Scientist: The target is RstA, an OmpR-family response regulator from Gammaproteobacteria, the output half of a two-component signalling system; the chain here may be only one of its domains. Target sequence: MQFGGLLLNQSRRHCELDGEVINLSDSEFDLLWLLASAADQVVSREFLTKSLRGIEYDGLDRTVDNKIVTLRKKLCDDSSTPKRIITVRGKGYLFVPDTW
The binder is a nanobody, and both chains are numbered sequentially as shown. Starting binder sequence: EVQLVESGGGLVQPGGSLRLSCAASGSIYSIRLMAWYRQAPGKGRELVAGIARGDDTQYADSVKGRFTISRDNAKNTLYLQMNSLRPEDTAVYYCAFWIRYPGRSYPYTYWGQGTLVTVSS

Predicted starting complex, target first:
């Protein structure tokens, strides 16, 4: 699955941005994959939480909101004015497919 | 190994209805997510509808009010009721299950082979 410079390979659990490997944890990869699979659609926090809850990735169960902060940082998206992974207030998160 | 088989696709006129089914067989364990995706010719794959644990659902805005996702956990079967079909719904529809096995650090996604839906006069 590819959006501009972002390349995701689910079977290899591999993420590249502009030819550089981005090291994602298993939970970060699954969150990004789910958002990218629903590109241009607002995905609710509850749906994301229920899809990912109960998966023990690293011994810590962090919220979706905290994972988004980390994803934005690793993917070089501006946390104050994000353009790639957007918070839609009161609804959830949106992956924008054409800004990568 | 898990195998997913979609059925129920076909040719239908605009305004018509279809019901897709996806039957799962094999070593099924903890299912985290069941979803329908679609891919039109020359387009990327998009999420149509998903149903997570606890029966939380997600729909693409383009299908809200027309499509309904449901499941039968006893039969490991996923359904998509598609009403008021439009030509832009023409695509290959795929089911996907996220399944977590003991001793694995992440869920695997299993895909069906797809079923073609054509909406045309």
């Amino acid at each position: 699955m590819q959006f501009g410079g972002l390349l995701l390979n689910q079977s290899r659990r591999h993420c590249e941005l502009d030819g550089e490997v981005i090291n994602l944890s298993d939970s970060e990869f699954d969150l990004l994959w789910l958002l990218a699979s629903a590109a241009d659609q607002v995905v609710s926090r509850e749906f994301l939480t229920k899809s990912l809850r109960g998966i023990e990735y690293d011994g810590l169960d962090r919220t979706v909101d905290n994972k988004i902060v980390t994803l934005r940082k690793k993917l070089c998206d501006d946390s104050s004015t994000p353009k790639r992974i957007i918070t839609v207030r009161g609804k959830g998160y949106l992956f924008v497919p054409d800004t990568w | 190994e898990v195998q997913l088989v979609e059925s129920g696709g076909g040719l239908v006129q605009p305004g018509g209805s279809l019901r897709l089914s996806c039957a799962a067989s094999g070593s099924i364990y903890s299912i985290r997510l069941m979803a329908w995706y679609r891919q039109a010719p020359g387009k990327g794959r998009e999420l149509v509808a998903g149903i997570a644990r606890g029966d939380d659902t997600q729909y693409a805005d383009s299908v809200k009010g027309r499509f309904t996702i449901s499941r039968d956990n006893a039969k490991n079967t996923l359904y998509l009721q598609m009403n008021s079909l439009r030509p832009e719904d023409t695509a290959v529809y795929y089911c996907a299950f996220w399944i977590r096995y003991p001793g694995r650090s992440y869920p695997y996604t299993y895909w069906g082979q797809g079923t073609l839906v054509t909406v045309s006069s």
What does the site look like?

Colleague: It is mostly helical. Target W33, L34, F47 and L52 supply greasy surface, and charged residues surround them: D26, D30 and E46 are acidic, while R13, K50 and R53 are basic. A loop from R53 to Y57 lines one side, and another, around Q41 to S44, lines the other. All of this, poses and outcomes alike, is a structural model's prediction: plausible, but untested at the bench.

Scientist: And how does the starting nanobody sit there?

Colleague: In the model, binder L33, A52 and Q58 gather around target F47, with Q58 also hydrogen-bonding the backbone of V42 and S44. Binder W98 lies against D30, L34 and L52. The rest of CDR3 runs along R13, D26 and I55.

Scientist: Start with CDR3. The first variant is Y106→F. The tyrosine packs against target R13 and D26. What does losing its hydroxyl do?

Colleague: Very little: predicted affinity stays about level, so the parent sequence is unchanged. F106 packs on the same R13 and D26. The old hydroxyl had no hydrogen bond to the target in the model, which probably explains why it isn't missed.

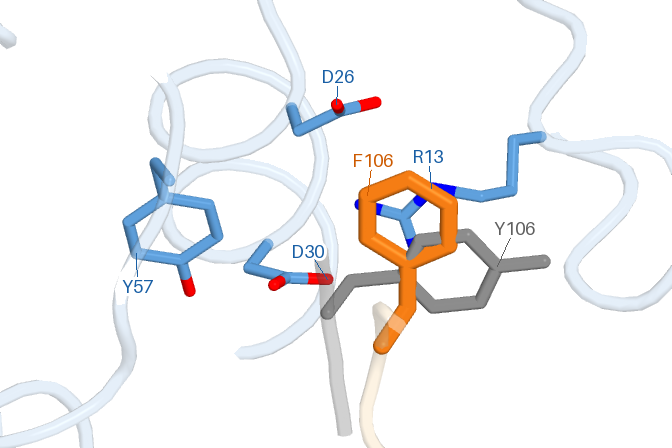
Close-up of Y106→F with target residues R13, D26, D30 and Y57; the old side chain is gray, the new one orange and the target blue. The close-ups each come from a single predicted structure, whose polar contacts are dashed; the text goes by what most predictions agree on, which may be fewer bonds.

Scientist: Next, a double variant, R32→S with T57→R. R32, in CDR1, hydrogen-bonds the backbone of target R53 and packs on I55. T57, in CDR2, only grazes F47.

Colleague: The pair performs on par with the parent in silico, and the parent is kept. S32 makes only light contact with K50 and S51, and R57 still just grazes F47. Perhaps the arginine's contacts at 32 are worth little, but R57 could be masking a loss.

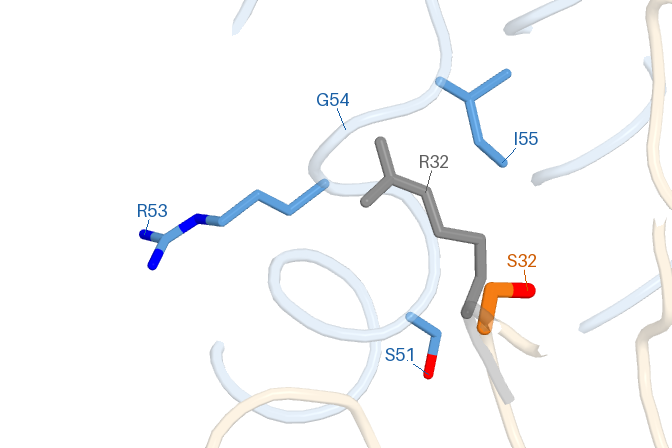
Close-up of R32→S with target residues S51, R53, G54 and I55.

Scientist: Now D56→E, one extra methylene in CDR2. The aspartate has a salt bridge to target K50, but it also sits near E46, which carries the same charge.

Colleague: This substitution is computed to be favorable, and it becomes the parent sequence. E56 packs on E46, F47 and K50, where the aspartate packed on K50 alone. The longer side chain probably helps by covering more surface, though the like charge beside E46 remains.

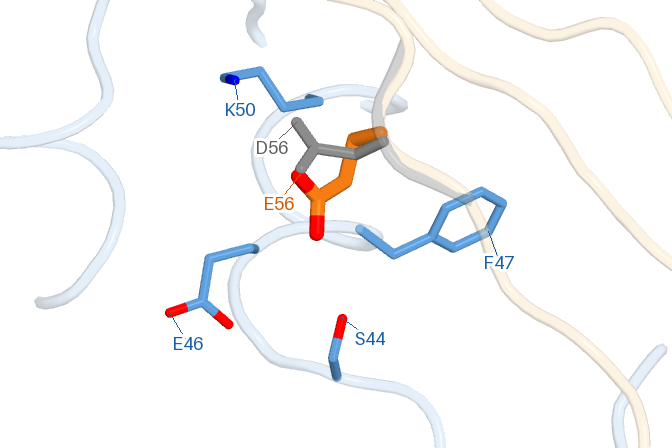
Close-up of D56→E with target residues S44, E46, F47 and K50.

Scientist: A triple variant follows: R32→I, G50→N and T57→I. In the current parent, R32 hydrogen-bonds the backbone of target L52 and R53 and packs on R53. G50 and T57 each skim F47.

Colleague: Predicted affinity falls sharply, so the parent stays. The model no longer settles on a reliable placement for the nanobody, so there are no new contacts to read. Nor can the three substitutions be told apart here.

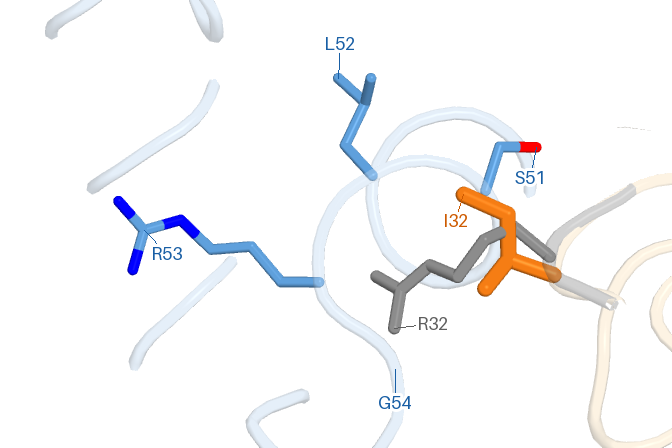
Close-up of R32→I, laid onto the earlier design's pose, with target residues S51, L52, R53 and G54.

Scientist: Then take position 50 alone, with G50→R. The glycine has no side chain and lies lightly against target F47.

Colleague: It is computed to be strongly unfavorable, and the parent is retained. Again the predicted pose can't be trusted. With a single substitution the cause is easier to place: a long, charged side chain probably has no room where the glycine sat against F47.

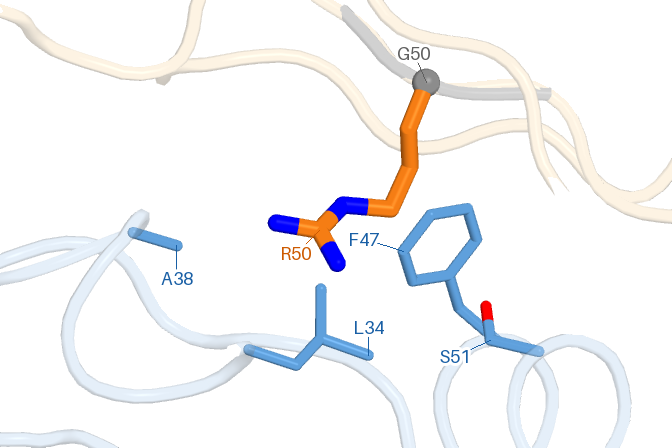
Close-up of G50→R, laid onto the earlier design's pose, with target residues L34, A38, F47 and S51.

Scientist: What about G50→D together with P107→L? P107, in CDR3, has only slight contact with target R13 and D30.

Colleague: Computed binding goes down by a large margin, and the parent holds. No dependable interface is predicted. Since G50→R fails alone, the aspartate is a natural suspect, but this variant can't clear the leucine.

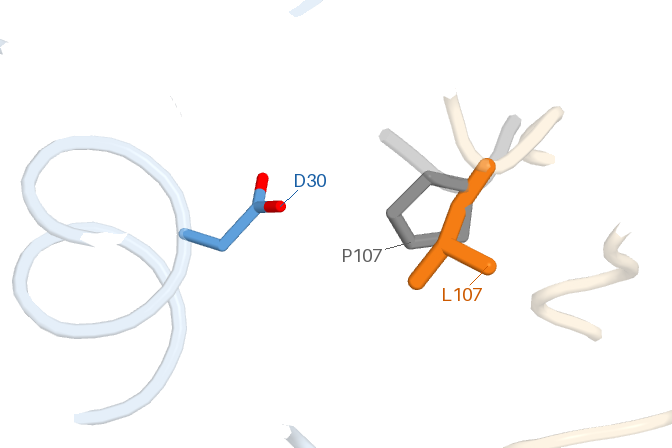
Close-up of P107→L, laid onto the earlier design's pose, with target residue D30.

Scientist: Another pair: T57→Y and T109→K. T57 still skims target F47, while T109, late in CDR3, hydrogen-bonds Q10.

Colleague: The variant underperforms badly in silico and isn't carried forward. The model gives no trustworthy pose, so the fate of the Q10 bond is unknown. Both new side chains are much bulkier than threonine, which may be the trouble, but the blame can't be divided.

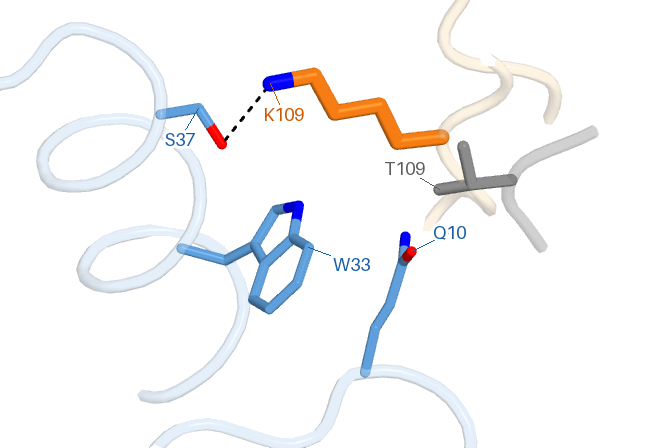
Close-up of T109→K with target residues Q10, W33 and S37.

Scientist: Now R32→M with R100→L. R32 has its hydrogen bonds to the backbone of target L52 and R53. R100, in CDR3, has no lasting contact in this parent.

Colleague: Predicted affinity rises, and this pair joins the parent sequence. M32 and L100 both pack on target R53. Two flexible, uncharged side chains probably sit more easily beside that arginine than two positive ones do. How the gain splits between them is unknown.

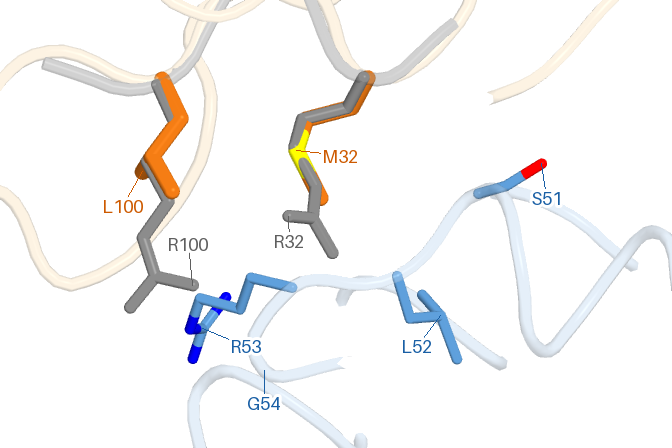
Close-up of R32→M and R100→L with target residues S51, L52, R53 and G54.

Scientist: Then R53→H. This is the binder's own R53, in CDR2, which lightly touches target K50 and I55.

Colleague: The histidine is computed to be unfavorable, so the parent stands. H53 actually packs on K50, a firmer contact than the arginine had. The listed contacts don't account for the drop.

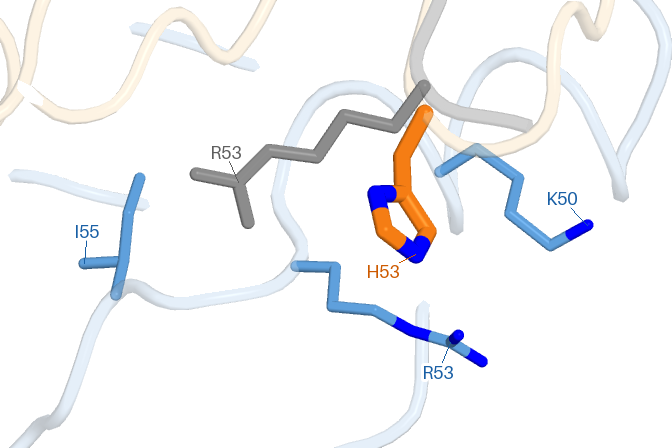
Close-up of R53→H in the binder with target residues K50, R53 and I55.

Scientist: Three at once: S30→R, S105→P and P107→L. S30 has no steady contact. S105 hydrogen-bonds target D26 through its side chain and R53 through its backbone. P107 lies loosely near R13, D30 and R53.

Colleague: The triple outperforms the parent in silico and replaces it. L107 now packs on D30 and I55, and its backbone hydrogen-bonds R13 and D30. P105 gives up the serine's bonds for light contact with D26, D30 and the 55–57 loop, and R30 just reaches G54. Leucine's greasy bulk against I55 is a likely contributor, but nothing isolates it.

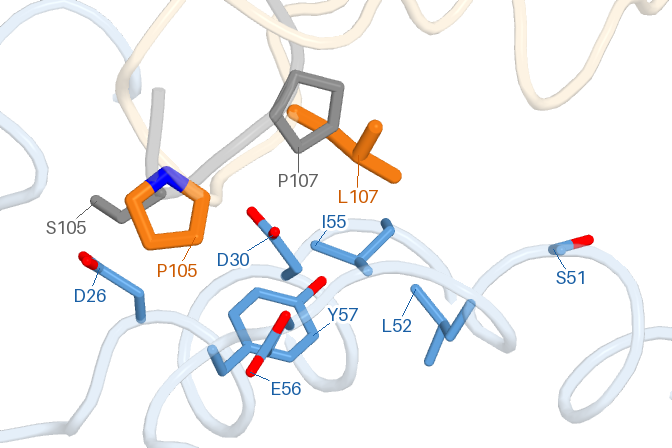
Close-up of P107→L and S105→P with target residues D26, D30, S51, L52, I55, E56 and Y57.

Scientist: With proline at 105, the next variant is P105→Y. The proline only brushes D26, D30, I55, E56 and Y57 on the target.

Colleague: Computed binding barely moves, and the parent keeps its proline. Y105 packs on E56, trading several loose contacts for one firmer one. The ring probably lies at the edge of the interface, where extra size buys little.

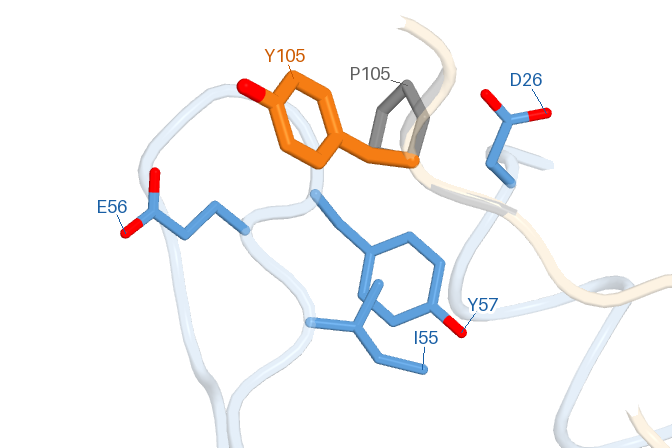
Close-up of P105→Y with target residues D26, I55, E56 and Y57.

Scientist: And R53→T with P105→S? Binder R53 now packs on target K50 and R53, and its side chain hydrogen-bonds the backbone of R53.

Colleague: No real change is predicted, so the parent remains. T53 hydrogen-bonds the backbone of K50 instead. S105 does the same with the backbone of E56 and packs on Y57. New polar contacts may simply be replacing old ones. It also suggests that losing the arginine's charge isn't what hurts the histidine variant.

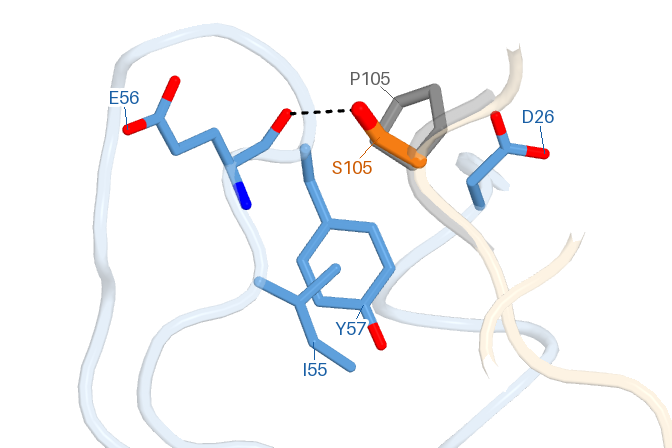
Close-up of P105→S with target residues D26, I55, E56 and Y57.

Scientist: Back to position 50 with G50→F, alone. This time the newcomer is greasy, like the target F47 that the glycine skims.

Colleague: Predicted affinity drops steeply, and the glycine stays in the parent. There is no pose worth interpreting. Arginine and phenylalanine share size rather than charge, so crowding is the simplest inference.

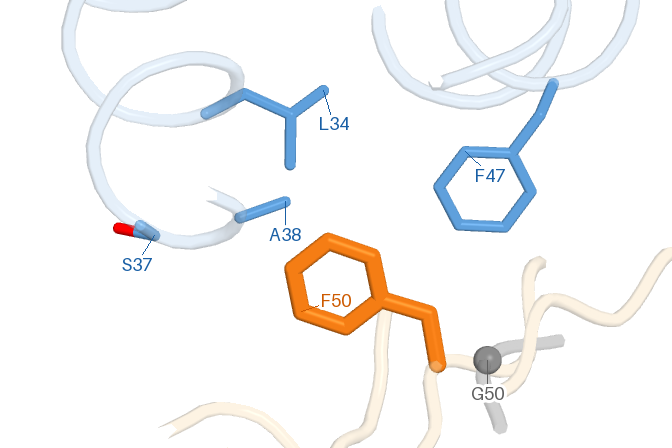
Close-up of G50→F with target residues L34, S37, A38 and F47.

Scientist: Next, E56→V with Y101→R. E56 packs on target E46, F47 and K50, with its charge still close to E46. Y101, in CDR3, has no steady contact.

Colleague: The pair is computed to be favorable and becomes the parent sequence. V56 keeps the packing on all three residues, and R101 still finds no lasting partner. Valine removes the like charge facing E46, which probably helps, although a contribution from R101 can't be excluded.

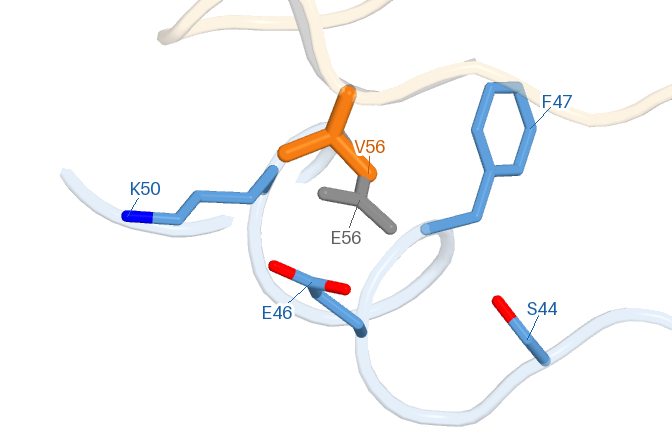
Close-up of E56→V with target residues S44, E46, F47 and K50.

Scientist: Y106 comes round again, now as Y106→W. It still packs on target R13 and D26.

Colleague: The tryptophan scores a draw with the parent in silico, and the parent is kept. W106 packs on the same two residues. As with phenylalanine, a flat aromatic ring seems to be enough here, and a larger one adds nothing clear.

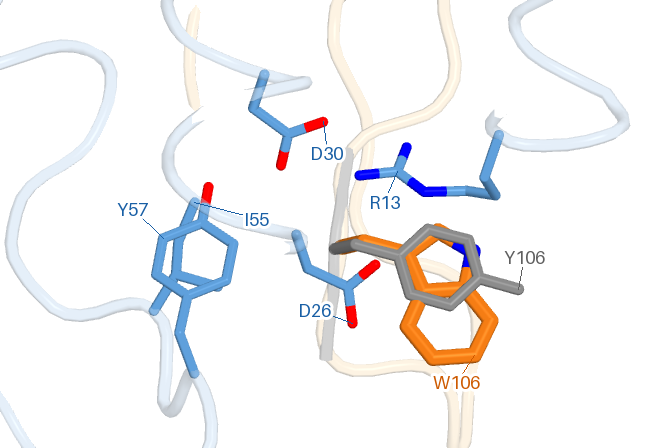
Close-up of Y106→W with target residues R13, D26, D30, I55 and Y57.

Scientist: Two tryptophans next: L33→W and I51→W. L33, in CDR1, packs on target L34, F47 and S51. I51, in CDR2, just meets F47.

Colleague: Computed binding goes down heavily, and the parent is unchanged. W33 keeps all three of the leucine's partners, so the damage shows elsewhere: A52 loses S51, L107 loses its backbone bond to R13, and Y108 loses its packing on Q10. Two such large side chains probably push the fit out of place, but the pair isn't separated.

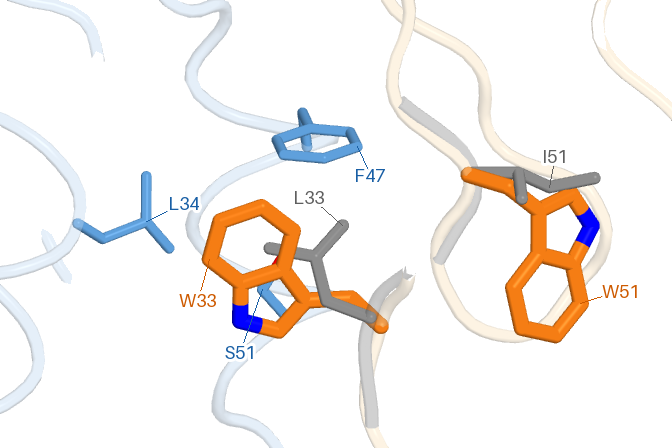
Close-up of L33→W and I51→W with target residues L34, F47 and S51.

Scientist: Then P105→Y with T109→H. P105 grazes I55, E56 and Y57. T109 hydrogen-bonds target Q10 and W33, and its backbone also bonds Q10.

Colleague: The pair is predicted to bind less well, so it is dropped. H109 holds on to W33 but loses Q10, and Y108 lets go of Q10 and S11. P105→Y is neutral alone in an earlier parent, which points toward the histidine, perhaps because it is too bulky for threonine's place.

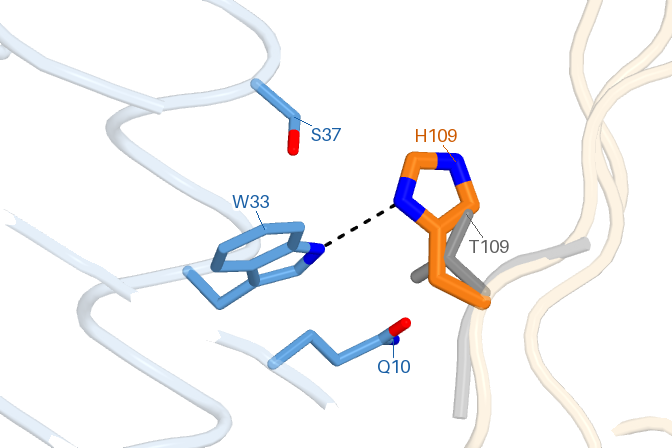
Close-up of T109→H with target residues Q10, W33 and S37.

Scientist: And M32→T, G50→F and Q58→I together? M32 packs on target S51 and I55. Q58 packs on V43 and F47, and its side chain hydrogen-bonds the backbone of V42 and S44.

Colleague: The triple is computed to be far weaker, and the parent stands. I58 keeps the packing but can't make the hydrogen bonds. T32 barely reaches S51. F50 does pack on S37, A38 and F47, yet L47 loses its backbone bond to Q41. G50→F is already very unfavorable alone, so it probably accounts for much of this, with the other two unresolved.

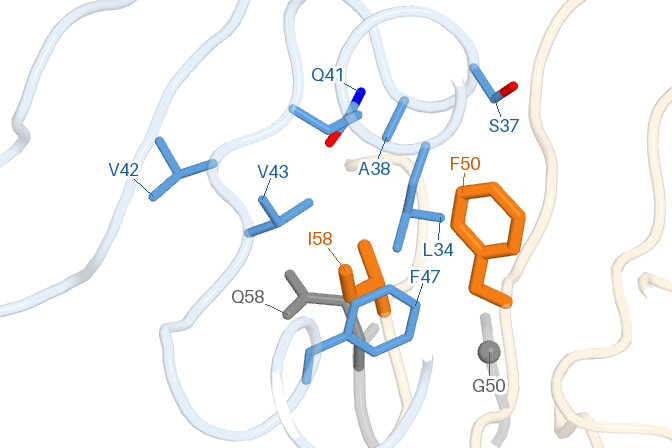
Close-up of Q58→I and G50→F with target residues L34, S37, A38, Q41, V42, V43 and F47.

Scientist: That was the last variant. Which sequence comes out on top?

Colleague: The parent set by E56→V and Y101→R. Relative to the start it carries S30→R, R32→M, D56→V, R100→L, Y101→R, S105→P and P107→L, and its predicted affinity is far higher. The best sequence: EVQLVESGGGLVQPGGSLRLSCAASGSIYRIMLMAWYRQAPGKGRELVAGIARGDVTQYADSVKGRFTISRDNAKNTLYLQMNSLRPEDTAVYYCAFWILRPGRPYLYTYWGQGTLVTVSS

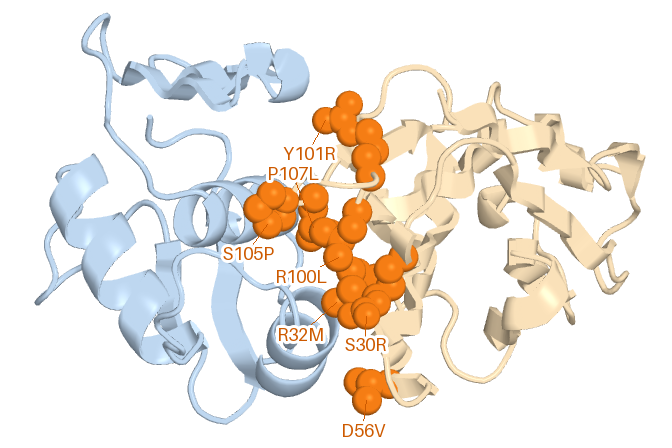
The whole final complex, target pale blue and binder pale orange, with the side chains that differ from the start as orange spheres.

Scientist: So what does this target want from a binder?

Colleague: The predictions favor a close, mostly uncharged fit around target F47. Position 50 should stay glycine: arginine or phenylalanine alone is very costly, and every combination that replaces it fails too. Position 56 favors a side chain that covers E46, F47 and K50 without a negative charge; glutamate improves on aspartate, and valine improves again, though alongside Y101→R. At 58, glutamine looks worth keeping for its hydrogen bonds to the 42–44 loop, but it is only tested within a failing triple.

Along the 53–55 loop, flexible greasy side chains suit binder positions 32 and 100, and leucine suits 107. Each of those arrives in a group, so its own share is uncertain. Position 106 wants an aromatic ring, and which one hardly matters. Threonine at 109 is best left alone, since both variants that replace it lose, each with a partner substitution. Position 105 is forgiving.

What to avoid is bulk in tight places, above all at 50, and probably paired tryptophans at 33 and 51. Histidine at binder position 53 is also disfavored, for reasons the contacts don't reveal.